Tuning a minibinder against geranylgeranyl pyrophosphate synthase

A helical protein surface that mixes oily, polar and charged side chains poses a problem of both shape and chemistry. A binder has to cover the nonpolar groups without crowding them, and compensate the polar groups for any water it displaces. The surface here belongs to geranylgeranyl pyrophosphate synthase from Eubacteriales.

Target sequence: MLADILEPIEAELRYVSDLIEGHLTIKAGYLGDFAHLEFSYTDKTVRPALVILSSRIYGLARQKTALLASVFQFIHMASKVHQGISENDSNLARVRKDPRNASQFPVLVGDYLYGKFFTLLCDAGMTGLLQPLAEIICQIHEGSILKKKLDGKSQNSHEFYEAVRKETAELFAGCCTLGARMAGAPDKDQDLLKQFGRSLGMVYGLLEQGIPVKYAAAYLEKALSSLALLPDTPERKLMEKMTDLLSGRLPRRMVI

Starting minibinder, 63 residues: SERESYQHAVAAFSNLAMLIVENGFREAAFFLLARIYEIVSKHLPDEAPEFLREFQAIKRKYS

The two are predicted to dock like this:
Amino acid sequence: MLADILEPIEAELRYVSDLIEGHLTIKAGYLGDFAHLEFSYTDKTVRPALVILSSRIYGLARQKTALLASVFQFIHMASKVHQGISENDSNLARVRKDPRNASQFPVLVGDYLYGKFFTLLCDAGMTGLLQPLAEIICQIHEGSILKKKLDGKSQNSHEFYEAVRKETAELFAGCCTLGARMAGAPDKDQDLLKQFGRSLGMVYGLLEQGIPVKYAAAYLEKALSSLALLPDTPERKLMEKMTDLLSGRLPRRMVI
Amino acid sequence: SERESYQHAVAAFSNLAMLIVENGFREAAFFLLARIYEIVSKHLPDEAPEFLREFQAIKRKYS
């Protein structure tokens, strides 16, 4: 399964998980419970893994890589909280039972999570990344709103593919690009990793939406061809295996 | 509604921008505020003039 492929970076993924859990725990309890968020192993790990592997191709120190991976995962989780707030009034009912978090808590939870990712960037000395990260956050929300507007219609439409690109693929592209940039990767390699991340994110996002894999085939081919142009490293091989697993090319018992 | 979804997003981004600028990262905050103004202009055009006035006031205060 994905955990077997990612075993070489399991320690870094554990650090990311611990950092996120620590930031989601407040005096009132675990924020994940208040937001009704549940994440699969894949949804908790795929974005951090892309950051870590993209950085390791270029030899980056582990601590900064894990911190950046946590930032990306935290952005993903924060965006899901904002989506859930707009769709689910039961979160408001749970929040109102906590006197410290009166009727405004769902809005405050979303803003709190954005504040925590900003704090993490500051603590890690990575505030130079604020502009590209802010753009990604804006795109995620635009894509989420567009997807809601479509309401599952027109899955072969330009607008649907734009929604998937903005909501999912641009974050994947950012994981790969900024992971590699932080490690000092050449501009050409950053562009290749951007193309890889965006293409893999389209495959991942389309399959999450129930789109048959044949409609993601062009994105899959672009993802694999972009990887093939990167340095021949163990990390590139792991990213190839991830791509095969997430696209359903590996045996069924190894697919999510 | 779609309008309410954009209003919610703009509020969240504005709060983030204020956190960033209050901690001294003016250029990143102004970048985000400019991006929010683009979103407001496109999707909430009746709110755009007031947002622009607020953005300009923030730029003056934190320049």
């Amino acid at each position: 399964m994905l955990a077997d492929i990612l075993e070489p970076i399991e320690a870094e993924l554990r650090y990311v998980s611990d950092l996120i859990e620590g930031h989601l725990t407040i005096k009132a309890g675990y924020l994940g419970d208040f937001a009704h968020l549940e994440f699969s192993y894949t949804d908790k790990t795929v974005r951090p893994a892309l950051v870590i592997l993209s950085s390791r191709i270029y030899g980056l120190a582990r601590q900064k890589t894990a911190l950046l991976a946590s930032v990306f995962q935290f952005i993903h989780m924060a965006s899901k909280v904002h989506q859930g707030i707009s769709e689910n009034d039961s979160n408001l009912a749970r929040v109102r039972k906590d006197p410290r978090n009166a009727s405004q808590f769902p809005v405050l939870v979303g803003d709190y999570l954005y504040g925590k990712f900003f704090t993490l960037l500051c603590d890690a000395g990575m505030t130079g990344l604020l502009q590209p990260l802010a753009e990604i956050i804006c795109q995620i929300h635009e894509g989420s709103i567009l997807k809601k507007k479509l309401d599952g219609k027109s899955q072969n439409s330009h607008e649907f593919y734009e929604a998937v690109r903005k909501e999912t693929a641009e974050l994947f592209a950012g994981c790969c690009t900024l992971g590699a940039r932080m490690a000092g990767a050449p501009d050409k390699d950053q562009d290749l990793l951007k193309q890889f991340g965006r293409s893999l994110g389209m495959v991942y996002g389309l399959l999450e939406q129930g789109i048959p894999v044949k409609y993601a085939a062009a994105y899959l081919e672009k993802a694999l061809s972009s990887l093939a142009l990167l340095p021949d490293t163990p990390e590139r091989k792991l990213m190839e295996k991830m791509t095969d697993l997430l696209s359903g090319r590996l045996p069924r018992r190894m697919v999510i | 509604s779609e309008r309410e979804s954009y209003q919610h997003a703009v509020a969240a981004f504005s709060n983030l921008a204020m956190l960033i600028v209050e901690n001294g990262f003016r250029e990143a905050a102004f970048f985000l505020l400019a991006r929010i103004y683009e979103i407001v202009s496109k999707h909430l055009p009746d709110e755009a003039p007031e947002f622009l006035r607020e953005f300009q006031a923030i730029k003056r205060k934190y320049s």

The binder meets the target with its first two helices and the loop between them. All structures and binding outcomes described here are computed predictions, and none comes from an experiment.

Trial 1. The mutation is leucine 32 to phenylalanine, in the binder's second helix, where the leucine rests against the target's Ala134. It is predicted to stabilize the complex greatly. Phe32 keeps that contact and also reaches the target's Cys138, so the larger ring probably fills space that leucine leaves empty. Phe32 is carried forward.

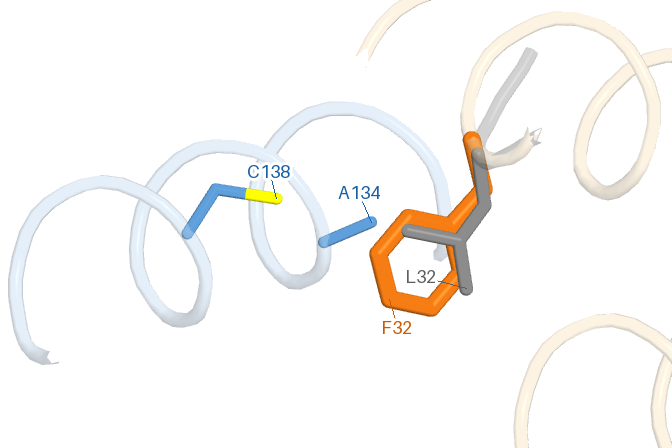
Leucine 32 to phenylalanine beside Ala134 and Cys138, with the old side chain in gray, the new one in orange and target residues in blue. Throughout, dashed lines are the polar contacts of just the one model drawn; the discussion ignores those that don't recur across predictions.

Trial 2. Isoleucine 39, which lies against the target's Cys138 and Glu142 from farther along the second helix, changes to histidine. This binder is a far weaker predicted hit than the best design so far. No reliable bound arrangement emerges, but a flat, polar ring may be a poor substitute for a branched hydrocarbon here.

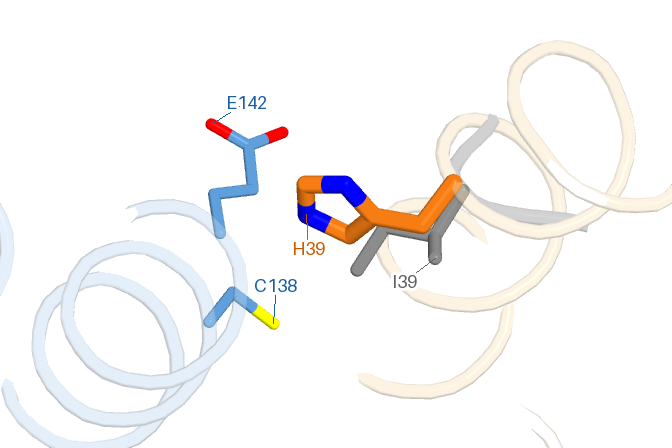
Isoleucine 39 to histidine, with the target's Cys138 and Glu142.

Trial 3. Alanine 28, early in the second helix and touching the target's Leu130, changes to leucine. Against the best design so far, the variant is expected to lose heavily on binding. Its position on the target is uncertain. A space that suits a methyl group may simply be too tight for leucine.

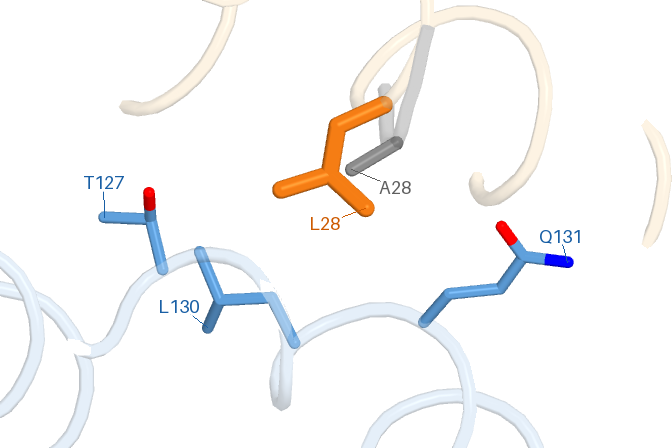
Alanine 28 to leucine, with the target's Thr127, Leu130 and Gln131.

Trial 4. Serine 5 to threonine is paired with glutamate 27 to glycine. The serine, in the first helix, contacts the target's Ile145, while the glutamate, in the second, grazes its Gln131. The pair strongly destabilizes the modelled complex, leaving no dependable contacts to examine. Threonine's branching and glycine's flexibility can each weaken a helix, and this trial cannot separate their effects.

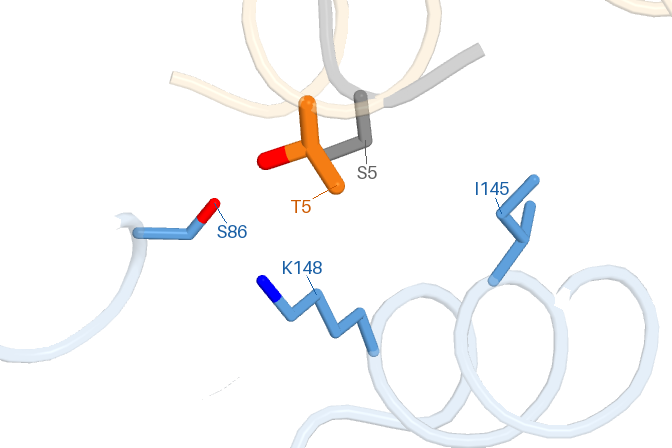
Serine 5 to threonine, with the target's Ser86, Ile145 and Lys148.

Trial 5. The mutations are phenylalanine 25 to leucine and isoleucine 39 to glutamine. From the binder's loop, Phe25 covers the target's Phe118, Cys122, Thr127 and Leu130, while the binder's Ile39 meets the target's Cys138 and Glu142. The result is a much weaker computed hit than the best design so far, with no clear placement. Both mutations remove nonpolar surface, which plausibly explains the loss.

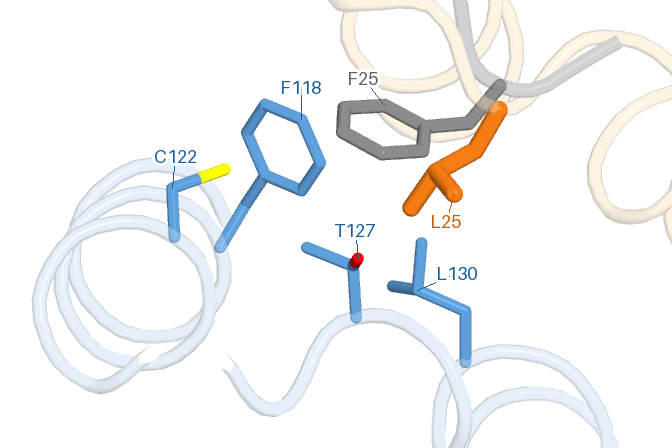
Phenylalanine 25 to leucine, overlaid on the earlier design's pose, with the target's Phe118, Cys122, Thr127 and Leu130.

Trial 6. Leucine 16, in the first helix beside the target's Tyr114 and Phe117, changes to tyrosine. It loses to the best design so far by a wide margin in predicted binding, and the binder cannot be placed reliably. Despite the aromatic neighbours, there may be no room for a rigid ring and its hydroxyl.

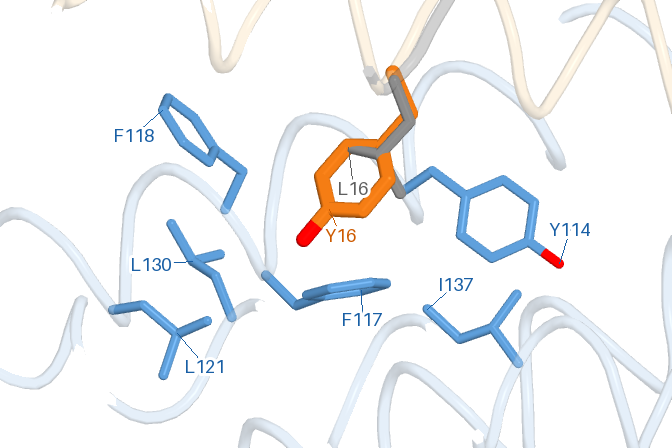
Leucine 16 to tyrosine, with target residues including Tyr114, Phe117 and Phe118.

Trial 7. Glutamate 2 to aspartate accompanies leucine 16 to phenylalanine. The glutamate, at the start of the first helix, forms a salt bridge with the target's Lys149, and the leucine touches its Tyr114 and Phe117. Together they are predicted to destabilize the complex severely, and its geometry is uncertain. Both aromatic replacements at position 16 fit the idea of crowding, although aspartate's shorter reach could also contribute.

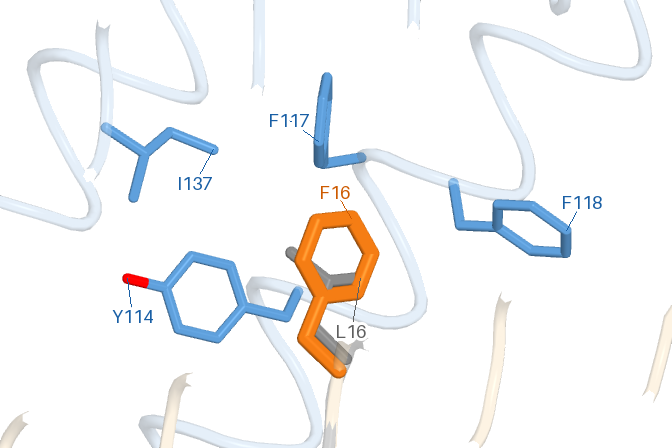
Leucine 16 to phenylalanine, with the target's Tyr114, Phe117, Phe118 and Ile137.

Trial 8. Glutamate 2 to serine comes with phenylalanine 32 to valine. The old residues contact the target at Lys149 and at Ala134 and Cys138, respectively. This binder is modelled as a far weaker hit than the best design so far, without a trustworthy bound structure. Serine cannot form a salt bridge and valine is much smaller than phenylalanine, so either could be responsible.

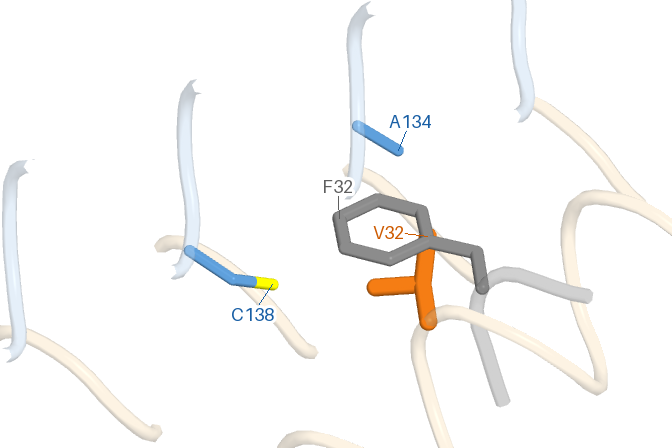
Phenylalanine 32 to valine, with the target's Ala134 and Cys138.

Trial 9. Serine 5, next to the target's Ile145, now changes to threonine alone. Predicted binding falls far behind that of the best design so far. Thr5 still touches the same isoleucine, so the contacts do not explain the loss. This mutation could, however, account for trial 4 without any contribution from the glycine.

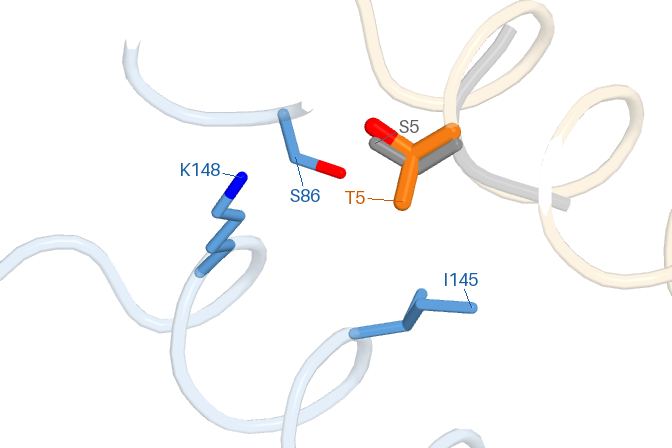
Serine 5 to threonine, with the target's Ser86, Ile145 and Lys148.

Trial 10. Phenylalanine 25 to leucine is combined with isoleucine 39 to leucine. The phenylalanine covers the patch around the target's Phe118, and the isoleucine meets its Cys138 and Glu142. The pair destabilizes the computed complex. Leu25 retains the target's Phe118 and Thr127 but loses Cys122 and Leu130, and Leu39 loses the target's Cys138. Elsewhere, the binder's His43 gains a hydrogen bond to the target's Glu142, while the binder's Lys42 approaches the target's Lys166. Thinner packing and repulsion between the lysines may both matter.

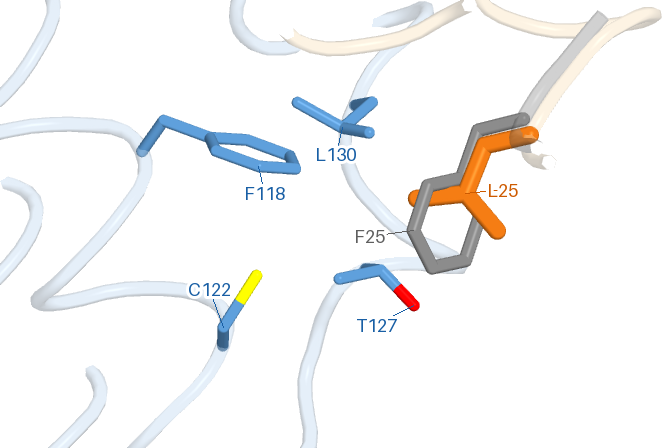
Phenylalanine 25 to leucine, with the target's Phe118, Cys122, Thr127 and Leu130.

Trial 11. The mutations are alanine 12 to threonine and phenylalanine 32 to leucine. The alanine, in the first helix, brushes the target's His82 and Asp111, and the phenylalanine spans its Ala134 and Cys138. The variant is a weaker predicted hit than the best design so far. Thr12 hydrogen-bonds to the target's His82 and Asp111 and touches Tyr114, but Leu32 no longer reaches the target's Cys138. Given trial 1, losing the ring probably costs more than the threonine can repay.

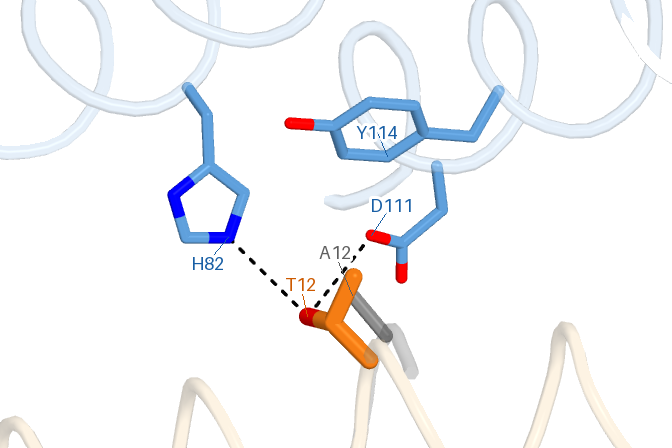
Alanine 12 to threonine, with the target's His82, Asp111 and Tyr114.

Trial 12. Leucine 19, which leans on the target's Phe118 from the first helix, changes to valine. Against the best design so far, it is expected to lose on binding. Val19 still touches the ring, so the cause is unclear, though valine is shorter and generally less suited to a helix.

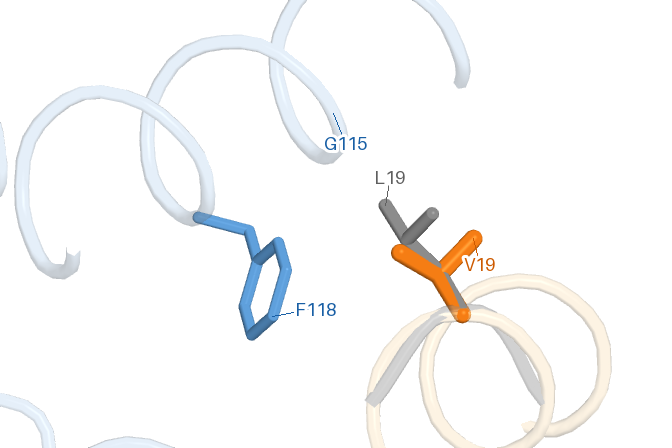
Leucine 19 to valine, with the target's Gly115 and Phe118.

Trial 13. Alanine 9, in the first helix and in light contact with the target's His141, changes to asparagine. The mutation is predicted to destabilize the complex. Asn9 lies against that histidine and hydrogen-bonds to it, and the binder's His8 gains contact with the target's His82. These additions do not explain the loss, but stripping water from an amide and giving up a helix-favoring alanine may outweigh them.

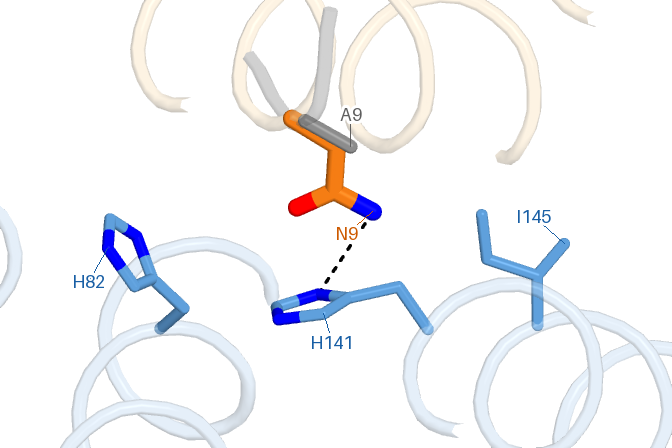
Alanine 9 to asparagine, with the target's His82, His141 and Ile145.

Trial 14. Glutamate 27 to isoleucine joins phenylalanine 31 to tyrosine in the second helix. Both old residues touch the target's Gln131, the glutamate only faintly. This binder is computed to be a much weaker hit than the best design so far, and its placement is unresolved. The lost charge, the new branched side chain or the added hydroxyl could each be at fault.

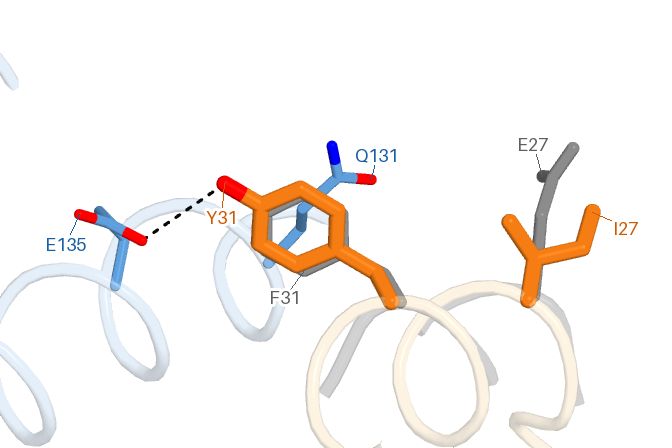
Phenylalanine 31 to tyrosine and glutamate 27 to isoleucine, with the target's Gln131 and Glu135.

Trial 15. Arginine 35 changes to glutamate. From the second helix, the arginine forms salt bridges with the target's Glu135 and Glu142 and rests against Cys138. The variant loses badly to the best design so far in predicted binding, and no credible bound arrangement remains. Reversing the charge probably turns attraction to this acidic patch into repulsion.

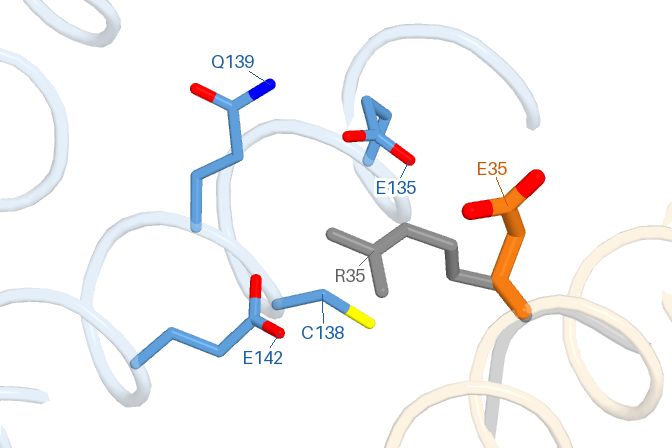
Arginine 35 to glutamate, overlaid on the earlier design's pose, with the target's Glu135, Cys138, Gln139 and Glu142.

Trial 16. Leucine 19 to proline is paired with phenylalanine 25 to alanine. Both old residues contact the target's Phe118, and the loop phenylalanine also reaches its Cys122, Thr127 and Leu130. The pair greatly destabilizes the modelled complex, leaving the contacts uncertain. Proline may distort the first helix and alanine may uncover the hydrophobic patch, but their shares are unknown.

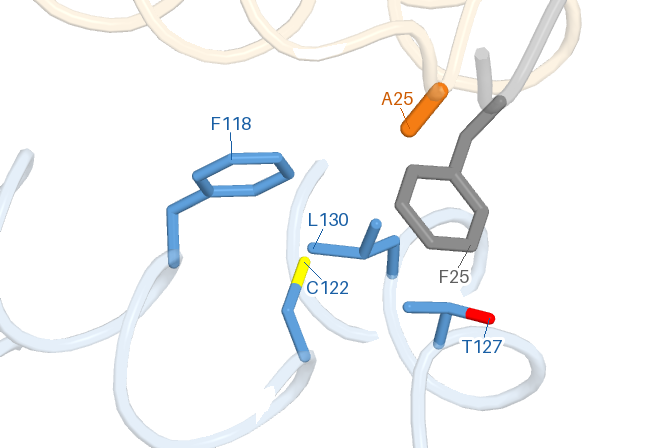
Phenylalanine 25 to alanine, with the target's Phe118, Cys122, Thr127 and Leu130.

Trial 17. Phenylalanine 31, lying against the target's Gln131, changes to asparagine. This binder is a far stronger predicted hit than the best design so far. Asn31 keeps the contact and adds a hydrogen bond to the glutamine, suggesting that a small amide suits this polar neighbour better than an aromatic ring does. Asn31 is carried forward with Phe32.

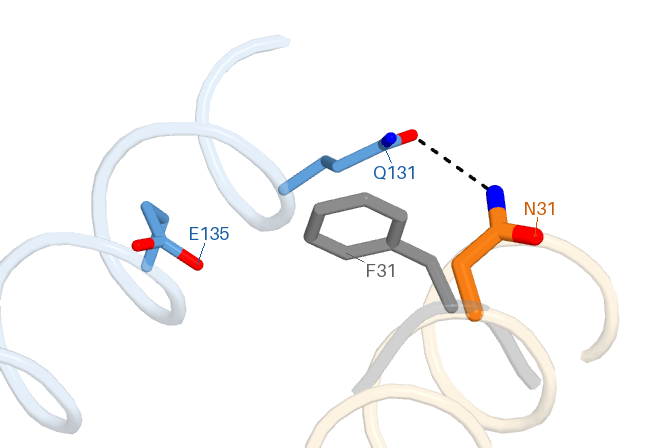
Phenylalanine 31 to asparagine, with the target's Gln131 and Glu135.

Trial 18. Tyrosine 6 to tryptophan and phenylalanine 13 to leucine both alter the first helix. The tyrosine touches the target's Ile145, and the phenylalanine meets its Ile137, Cys138 and His141. The pair is predicted to stabilize the complex. Trp6 extends to the target's Glu142 while keeping Ile145, and Leu13 retains the phenylalanine's partners. Broader coverage by tryptophan or an easier fit for leucine could explain the gain, but neither is tested alone. Both are kept.

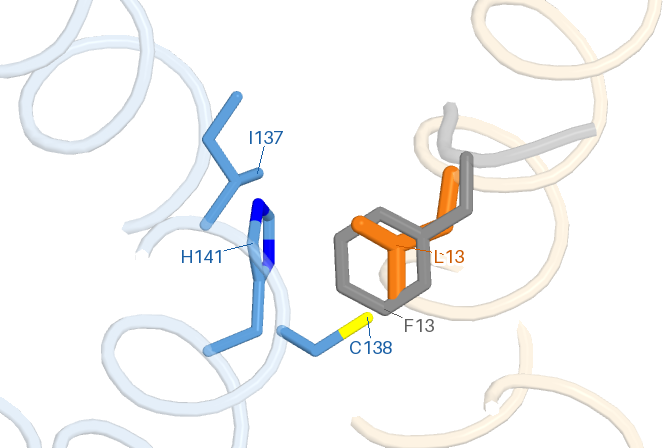
Phenylalanine 13 to leucine, with the target's Ile137, Cys138 and His141.

The best design overall carries Trp6, Leu13, Asn31 and Phe32. It is predicted to bind far better than the starting design, and its interface is modelled with confidence.

Final sequence: SERESWQHAVAALSNLAMLIVENGFREAAFNFLARIYEIVSKHLPDEAPEFLREFQAIKRKYS

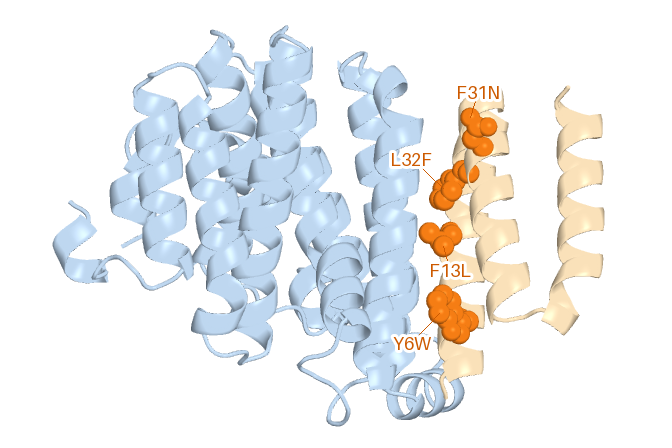
The final complex, with the target in pale blue, the binder in pale orange and side chains that differ from the start as orange spheres.

The predictions favor hydrophobic side chains matched in size to each part of this surface. The binder's Leu16, Leu19, Ile20 and Phe25 cover the target's patch around Phe117, Phe118 and Leu130, while the binder's Leu13, Phe32 and Ile39 gather around the target's Cys138. A ring is favored at binder position 32, but leucine at 16 and 19, and small residues at 5, 9 and 28. Trp6 and Leu13 are supported only as a pair.

At polar sites, the predictions favor complementary partners: an amide at binder position 31 for the target's Gln131, and a positive charge at 35 for its Glu135 and Glu142. The binder's Glu2 also pairs with the target's Lys149, though its contribution is never isolated. The predictions argue against an acid at position 35, polar residues at 39 and extra bulk at 16 or 28, and, from combined mutations only, against shrinking Phe25. They also caution against judging by hydrogen bonds alone, since a variant can gain one and still lose predicted affinity.